The surface that the binder covers on its target is one exposed face of a helix, together with the short loop that follows it and the first turn of the next helix. The target is an HTH luxR-type domain-containing protein from Actinomycetes, and the sequence used may be one domain of it; domains of this family typically bind DNA. The binder is a nanobody, a single antibody domain that reaches its target mainly through three loops, CDR1, CDR2 and CDR3. Every structure and every outcome below was computed: a structure prediction model's own score for the interface stood in for a laboratory measurement, and whether any of these designs really binds is unknown.

Target sequence: MSPPARTRGSEPEAGPGPSPARPPVSRGARDLRGLTGPERETLKLVGLGLSNQEICARLHISMPTTKTHIGRLLAKLGARDRAQLVIVAYENGLVG

Starting nanobody sequence: EVQLVESGGGLVQAGGSLRLSCVASGINIEDDMMAWYRQPPGNERDWVATIYDDVTLYADSVKGRFTVSRDNAKNTLYLQMNSLEPEDTATYYCWDSDNDIWGQGTLVTVSS

This is the structural model for those sequences.
Amino acid sequence: MSPPARTRGSEPEAGPGPSPARPPVSRGARDLRGLTGPERETLKLVGLGLSNQEICARLHISMPTTKTHIGRLLAKLGARDRAQLVIVAYENGLVG
Amino acid sequence: EVQLVESGGGLVQAGGSLRLSCVASGINIEDDMMAWYRQPPGNERDWVATIYDDVTLYADSVKGRFTVSRDNAKNTLYLQMNSLEPEDTATYYCWDSDNDIWGQGTLVTVSS
């Protein structure tokens, strides 16, 4: 009945536990066609590992605008969290 | 000190409904990417739902039955669970993705 072993605060996994060691193959190449220019720029920077603050500085946009772009990326790409956005950027060659 | 505390779990019959709450303290979750995960007995933790700004996303297994929402005045995240099935039996966790903070979990048991 106790919660899982969070008493030590060890292993702060990004999002889920270790279960998806390998994310599913994305269909992101076609999904990128629905992104606006600013959304695509934001996705690239997320894929490069920039924080929201760094994205704000790089693109000269506000924090609320950055968060709006990220939210729209999640919805349009079907990504459950930021880590999945990084994977989509990679799979579509935006970062590598 | 930042904490997320889940509540609202319990024993419910299949077909029933339950609303889980996740109260945040020490941070304001209004603009954070928040999620619900669950860990069925003896299994790994599975994603359930994400909410960020006005966007909600759901695992296929819960679409149409579960609704994630947020009440900013109460600094609280909710998961409304309808049409519960025995397969929904799990410990449910809320997660603040921006701060990488997990709650301690609340147990939901769905009996036939």

Residues are numbered sequentially along each chain as shown, not by an antibody scheme. On the target, K67, I70, G71, L74 and A75 recur at the spacing of helix turns and so form a stripe along one side of the helix. Beyond them come the loop residues G78, A79, R80 and D81, and then R82. The stripe is mostly oily, with a positive charge at K67, while the loop end is polar and charged.

In the starting model, CDR2 of the nanobody covered most of the stripe. Y52 lay across K67, I70 and L74, V55 sat against G71, and L57 touched L74 and A75. The side chain of T50 hydrogen-bonded to the backbone of R80, and the framework residue W47 rested on the same arginine. From CDR1, D31 met K67 and M33 met L74 and D81. CDR3 contributed little beyond a light touch of W95 on D81. Each step below changed one or two nanobody residues in the parent, the best design so far, and only a step with a positive predicted effect supplied a new parent.

The first step combined the replacements M33V and L57A, and the predicted effect was strongly negative. In the parent both side chains touched L74 of the target, M33 also reaching D81 and L57 reaching A75. The model could not place the variant reliably, so no new contacts can be read. Both replacements shortened an oily side chain, which probably left L74 less well covered, though the pair does not show which one mattered more.

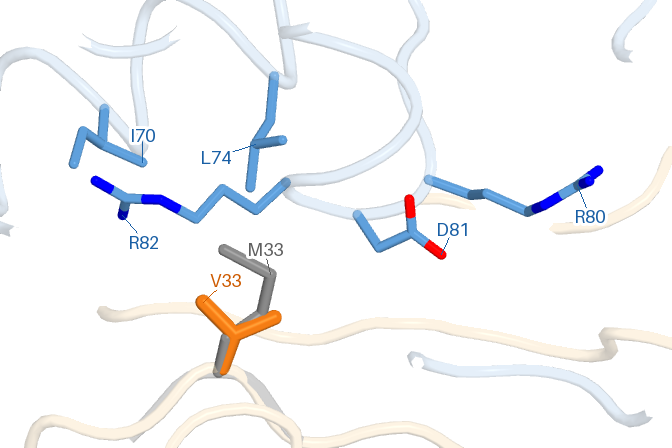
M33V on the nanobody, near target residues L74 and D81, with the old side chain in gray, the new one in orange and the target in blue. The close-ups each come from a single predicted structure, whose polar contacts are dashed; the text counts only contacts that most of the models share.

In the second step D31Y was joined by W95H, and again the predicted effect was strongly negative. D31 had been in contact with K67, and W95 had only grazed D81. No dependable pose emerged for the variant. Tyrosine gives up the negative charge that suited the lysine, a plausible part of the loss, but W95H was changed at the same time.

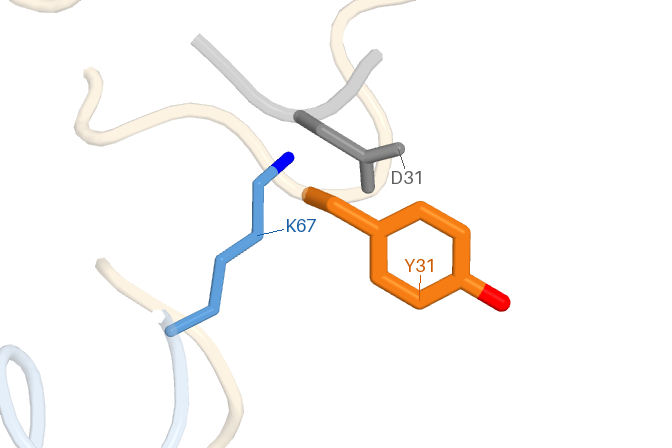
D31Y on the nanobody, beside K67 of the target.

W95H returned in the third step, this time with D100M, also in CDR3. The predicted effect was negative, though less severely so. D100 had no steady contact with the target in the parent, and the variant's placement was too uncertain to reveal any new one. Histidine is smaller and more polar than tryptophan, so it may have covered the loop around D81 less well; the share due to D100M remains open.

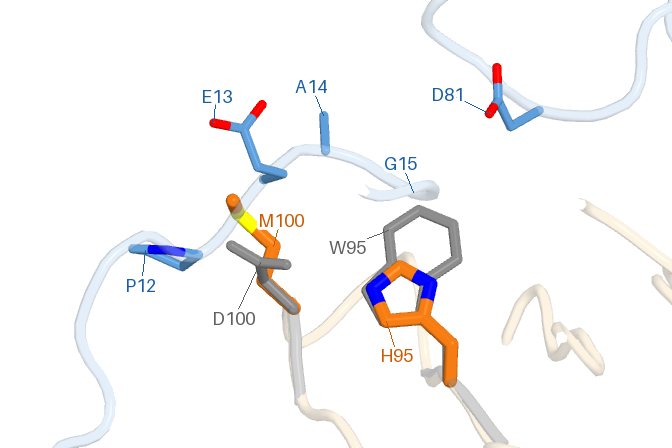
W95H and D100M in CDR3 of the nanobody, near D81 and the target segment P12 to G15.

The fourth step moved to the centre of CDR2 with Y52N and V55T, for which the predicted effect was strongly negative. Y52 had spanned K67, I70 and L74, while V55 had sat on G71. The binding arrangement could no longer be modelled with confidence. Both changes put more polar groups against a largely oily stripe, and asparagine also lacks the broad ring of tyrosine, which likely hurt, but the two effects cannot be separated.

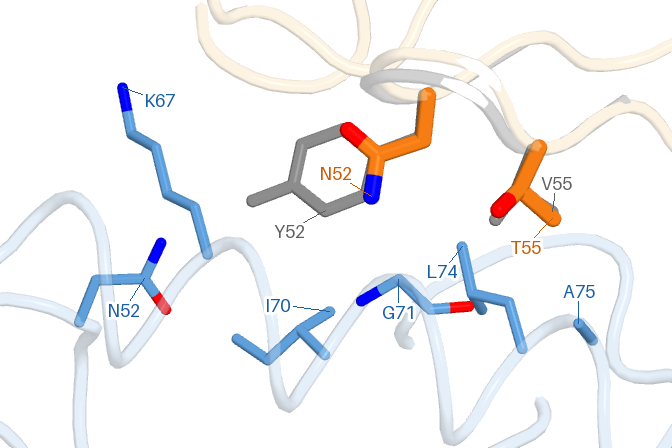
Y52N and V55T in CDR2 of the nanobody, over target residues K67, I70, G71 and L74.

A single replacement, S97D in CDR3, made up the fifth step; its predicted effect was negative. S97 had no steady contact in the parent, and the model gave no trustworthy position for the aspartate. The contacts therefore do not explain the result.

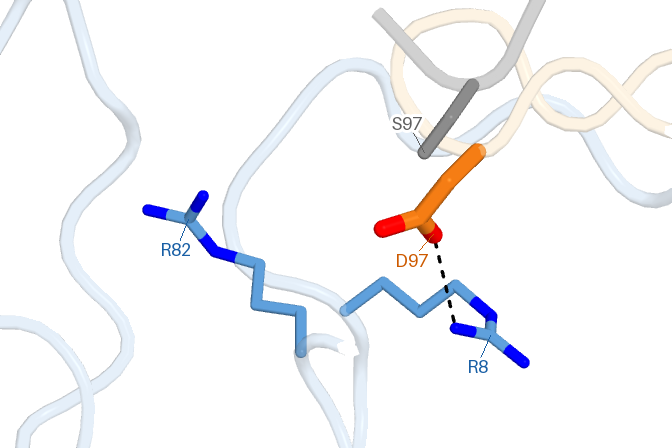
S97D in CDR3 of the nanobody, near target residues R8 and R82.

M33Q was tested alone in the sixth step, and the predicted effect was strongly negative. Here the loss belongs to one position: M33 had rested on L74 and D81, and with glutamine there the interface was no longer confidently predicted. Glutamine is similar in length to methionine but much more polar, so the likeliest reason is that it suits the oily L74 poorly.

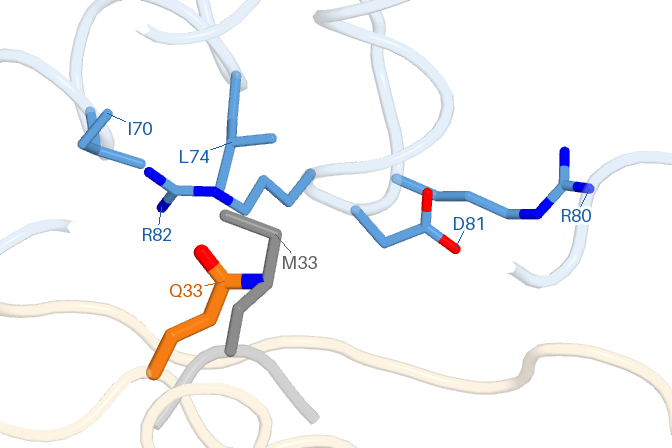
M33Q in CDR1 of the nanobody, near target residues L74 and D81.

The seventh step paired Y52S with D100R, and the predicted effect was strongly negative. Y52 was the parent's widest contact on the helix, whereas D100 touched nothing steadily. The variant had no reliable pose. Serine is far too small to cover K67, I70 and L74 as tyrosine did, which probably accounts for much of the drop, although D100R was not tested separately.

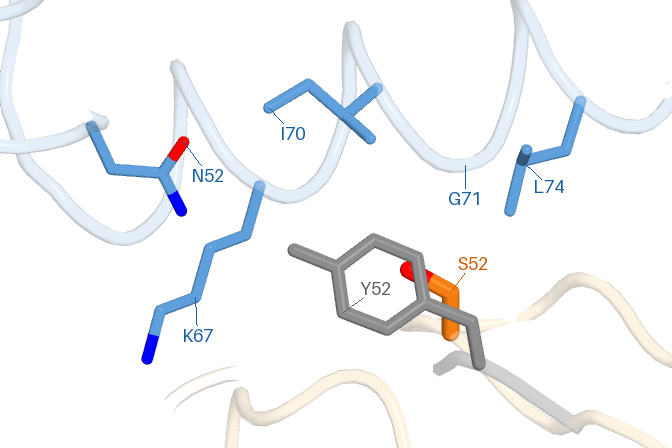
Y52S in CDR2 of the nanobody, over target residues K67, I70 and L74.

In the eighth step D31S came with L57I, and the predicted effect was neutral, so the parent was kept. S31 made only a slight contact with K67, and I57 stayed against L74 but lost A75, while the whole pose shifted. Isoleucine is as oily as leucine, which may be why the contact with L74 survived.

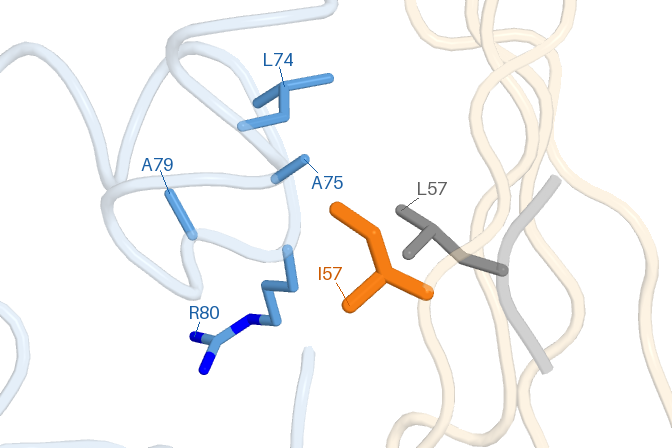
L57I in CDR2 of the nanobody, near target residues L74 and A75.

The ninth step joined M33I to S97D, and the predicted effect was positive; this variant became the parent. I33 kept its contact with L74 but no longer met D81. D97, which had no readable contact when introduced beside M33, now had its side chain hydrogen-bonded to the backbone of R82, and the pose shifted. That new bond is a reasonable source of the gain, but M33I was never tried alone, so the credit belongs to the pair.

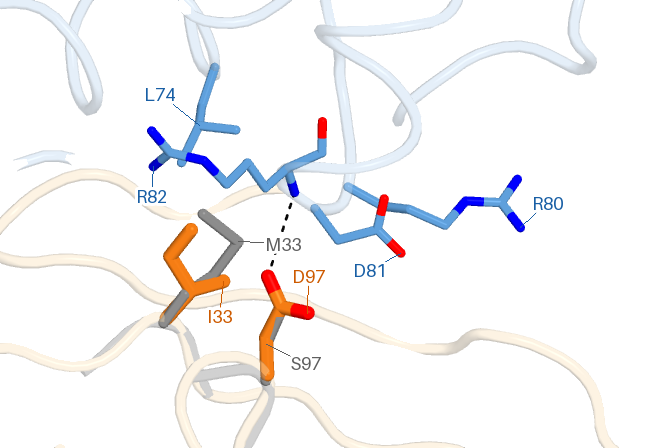
M33I and S97D on the nanobody, near target residues L74, D81 and R82.

With I33 and D97 in place, the tenth step tested V55R by itself, and the predicted effect was strongly negative. V55 now lay against both G71 and A75, two of the smallest residues on the helix. Arginine left the model without a confident arrangement. A long, charged side chain is probably too bulky and too polar for this shallow, oily spot.

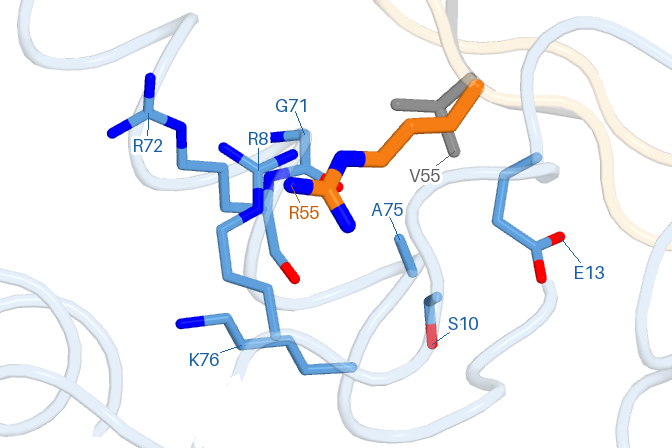
V55R in CDR2 of the nanobody, near target residues G71, R72, A75 and K76.

The eleventh step combined D54E with D97S, which reversed one of the changes carried forward, and the predicted effect was negative. Position 54 had no steady contact before or after. S97 merely brushed D81 and R82 where D97 had hydrogen-bonded to the backbone of R82, while I33 gained contacts with D81 and R82 as the pose moved. The lost hydrogen bond is the likeliest cause, with D54E as an untested contributor.

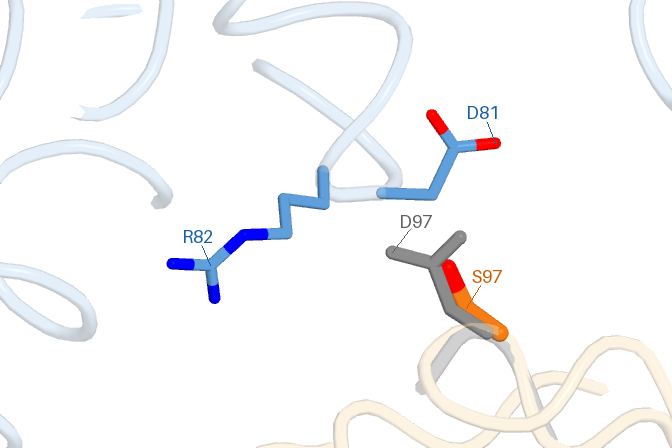
D97S in CDR3 of the nanobody, near target residues D81 and R82.

Y58L and W95Y formed the twelfth step, and the predicted effect was strongly negative. Y58 did not touch the target, and neither did its leucine replacement. W95, by now firmly against D81, gave way to a tyrosine with no steady contact, and the pose shifted. Tyrosine is aromatic but smaller than tryptophan, so it may not have filled the same space; Y58L could still have played a part.

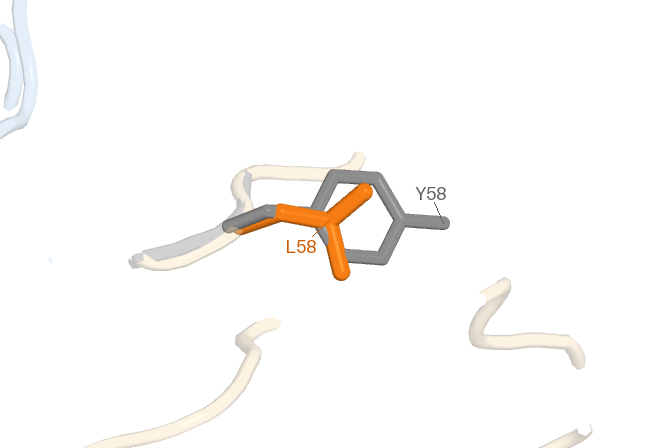
Y58L in CDR2 of the nanobody, with no target residue close enough to be drawn.

The thirteenth step put D31E together with Y58F, and the predicted effect was neutral, leaving the parent as it was. D31 had formed a salt bridge with K67 as well as touching it; E31 kept the touch but not the salt bridge, in a shifted pose. Position 58 stayed clear of the target. Glutamate has the same charge on a longer chain, which may be why little changed.

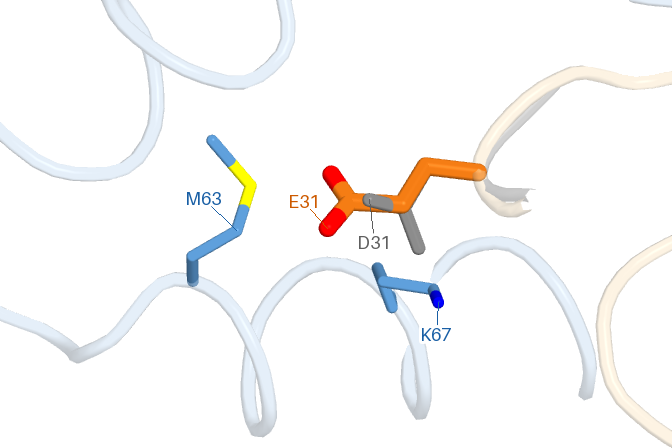
D31E in CDR1 of the nanobody, near target residues M63 and K67.

D54E came back in the fourteenth step, now alongside D100N, and the predicted effect was positive, so both were carried forward. Neither position had a steady contact with the target before or after, although the pose shifted. The contacts offer no explanation, and the gain can be assigned only to the pair.

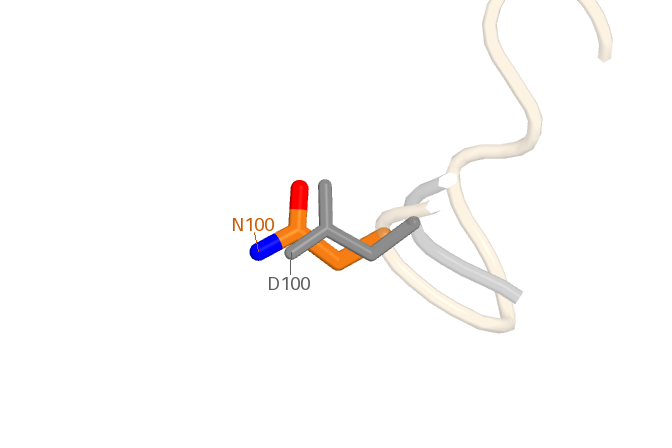
D100N in CDR3 of the nanobody, with no target residue close enough to be drawn.

In the fifteenth step Y52L accompanied L57Y, with a strongly negative predicted effect. In the parent Y52 spanned K67, I70, G71 and L74, and L57 rested on L74. No credible pose was returned. Leucine is oily but has no aromatic ring, so it probably could not cover as much of the helix; the bulkier Y57 may have added to the trouble.

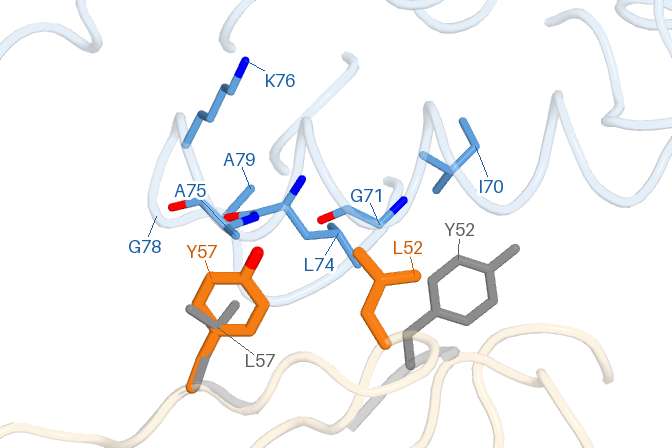
Y52L and L57Y in CDR2 of the nanobody, over target residues I70, G71, L74 and A75.

The sixteenth step was D53E alone, and the predicted effect was positive, giving a new parent. D53 had only brushed T68 of the target, whereas E53 lay against K67. D31 lost its packing contact with that lysine in the shifted pose but kept its salt bridge. The longer glutamate probably brings its negative charge closer to the positive K67, and because nothing else was changed, the gain belongs to this replacement.

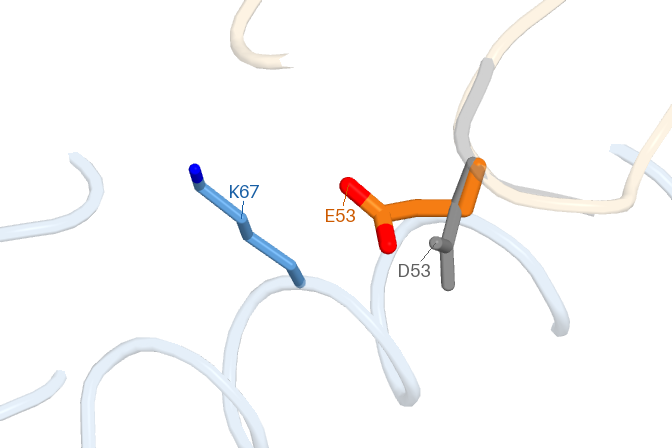
D53E in CDR2 of the nanobody, beside K67 of the target.

The seventeenth step changed two CDR3 residues, W95T and D97H, and the predicted effect was strongly negative. W95 had rested on D81, and the side chain of D97 had hydrogen-bonded to the backbone of R82 despite lying near the like charge of D81. The model lost any confident placement. Threonine is much smaller than tryptophan, so contact at D81 was probably lost, but the histidine may have cost as much.

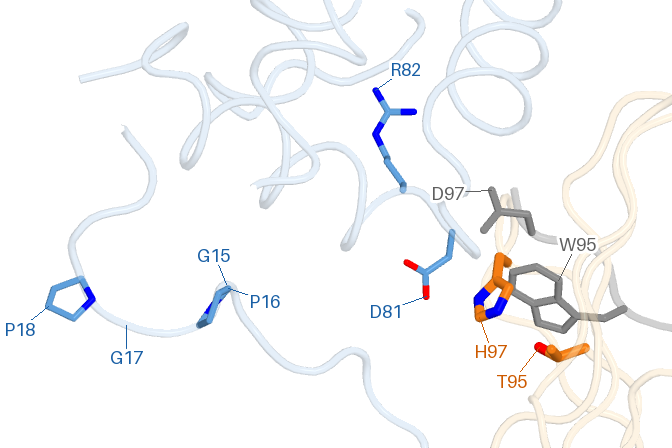
W95T and D97H in CDR3 of the nanobody, near target residues D81 and R82.

The eighteenth step set T50N beside D31E, and the predicted effect was strongly negative. T50 had touched R80 and hydrogen-bonded to its backbone through its side chain, while D31 held the salt bridge to K67. Neither contact could be confirmed in the variant. D31E had been neutral beside Y58F in an earlier parent, so T50N is the likelier culprit, perhaps because asparagine is larger, though this pair does not prove it.

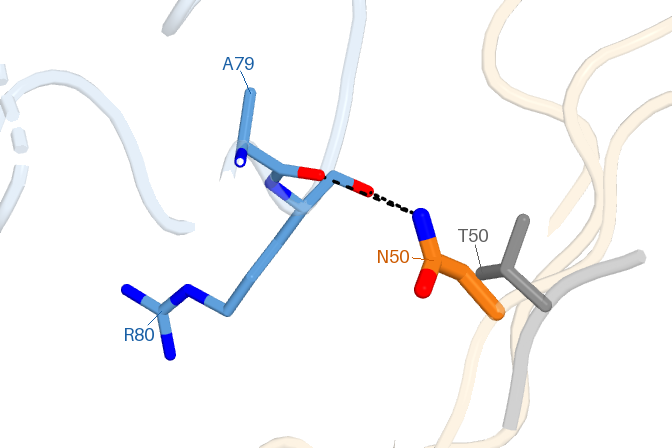
T50N in CDR2 of the nanobody, near target residues A79 and R80.

The best design was therefore the variant from the sixteenth step, which carried M33I, D53E, D54E, S97D and D100N. Its predicted improvement over the starting nanobody was large, and its interface was modelled with confidence.

Best nanobody sequence: EVQLVESGGGLVQAGGSLRLSCVASGINIEDDIMAWYRQPPGNERDWVATIYEEVTLYADSVKGRFTVSRDNAKNTLYLQMNSLEPEDTATYYCWDDDNNIWGQGTLVTVSS

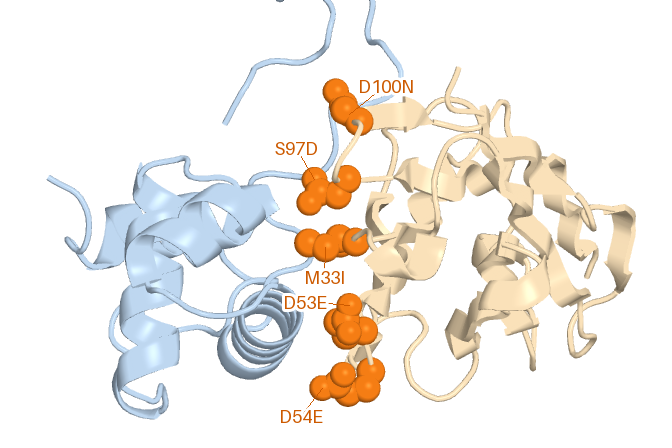
The whole modelled complex, with the target in pale blue, the nanobody in pale orange and the side chains that differ from the start as orange spheres.

For this target, the predictions favor a binder that lays an oily, partly aromatic surface along the helix and places acidic or hydrogen-bonding groups at its edges. Y52 is the centrepiece, spanning K67, I70, G71 and L74; asparagine, serine and leucine all accompanied strong losses there, always with a second change. Beside it, position 55 favors a small oily residue against G71 and A75, and arginine alone was strongly unfavorable. Position 57 favors a medium-sized oily side chain on L74: leucine was kept, isoleucine was tolerated in a pair, and alanine and tyrosine appeared only in losing pairs. Position 33 also wants an oily residue facing L74. Isoleucine served well together with D97, while glutamine alone was strongly unfavorable.

Around K67, negative charge is favored. Glutamate at position 53 is the clearest single gain, and D31 supplies a salt bridge, though neutral results with serine and glutamate in pairs suggest that position 31 is more forgiving. At the loop end, the predictions favor keeping T50 for the backbone of R80 and W95 against D81, where histidine, tyrosine and threonine never came with a gain. W47 also rests on R80 but was never varied. Aspartate at position 97 can hydrogen-bond to the backbone of R82, yet its value seems to depend on its surroundings, since it was unfavorable beside M33. The gain shared by E54 and N100 remains unexplained and is weak ground for a general rule. What the predictions most clearly advise against is a polar or bulky charged side chain facing the oily stripe, and the loss of the broad aromatic ring at its centre.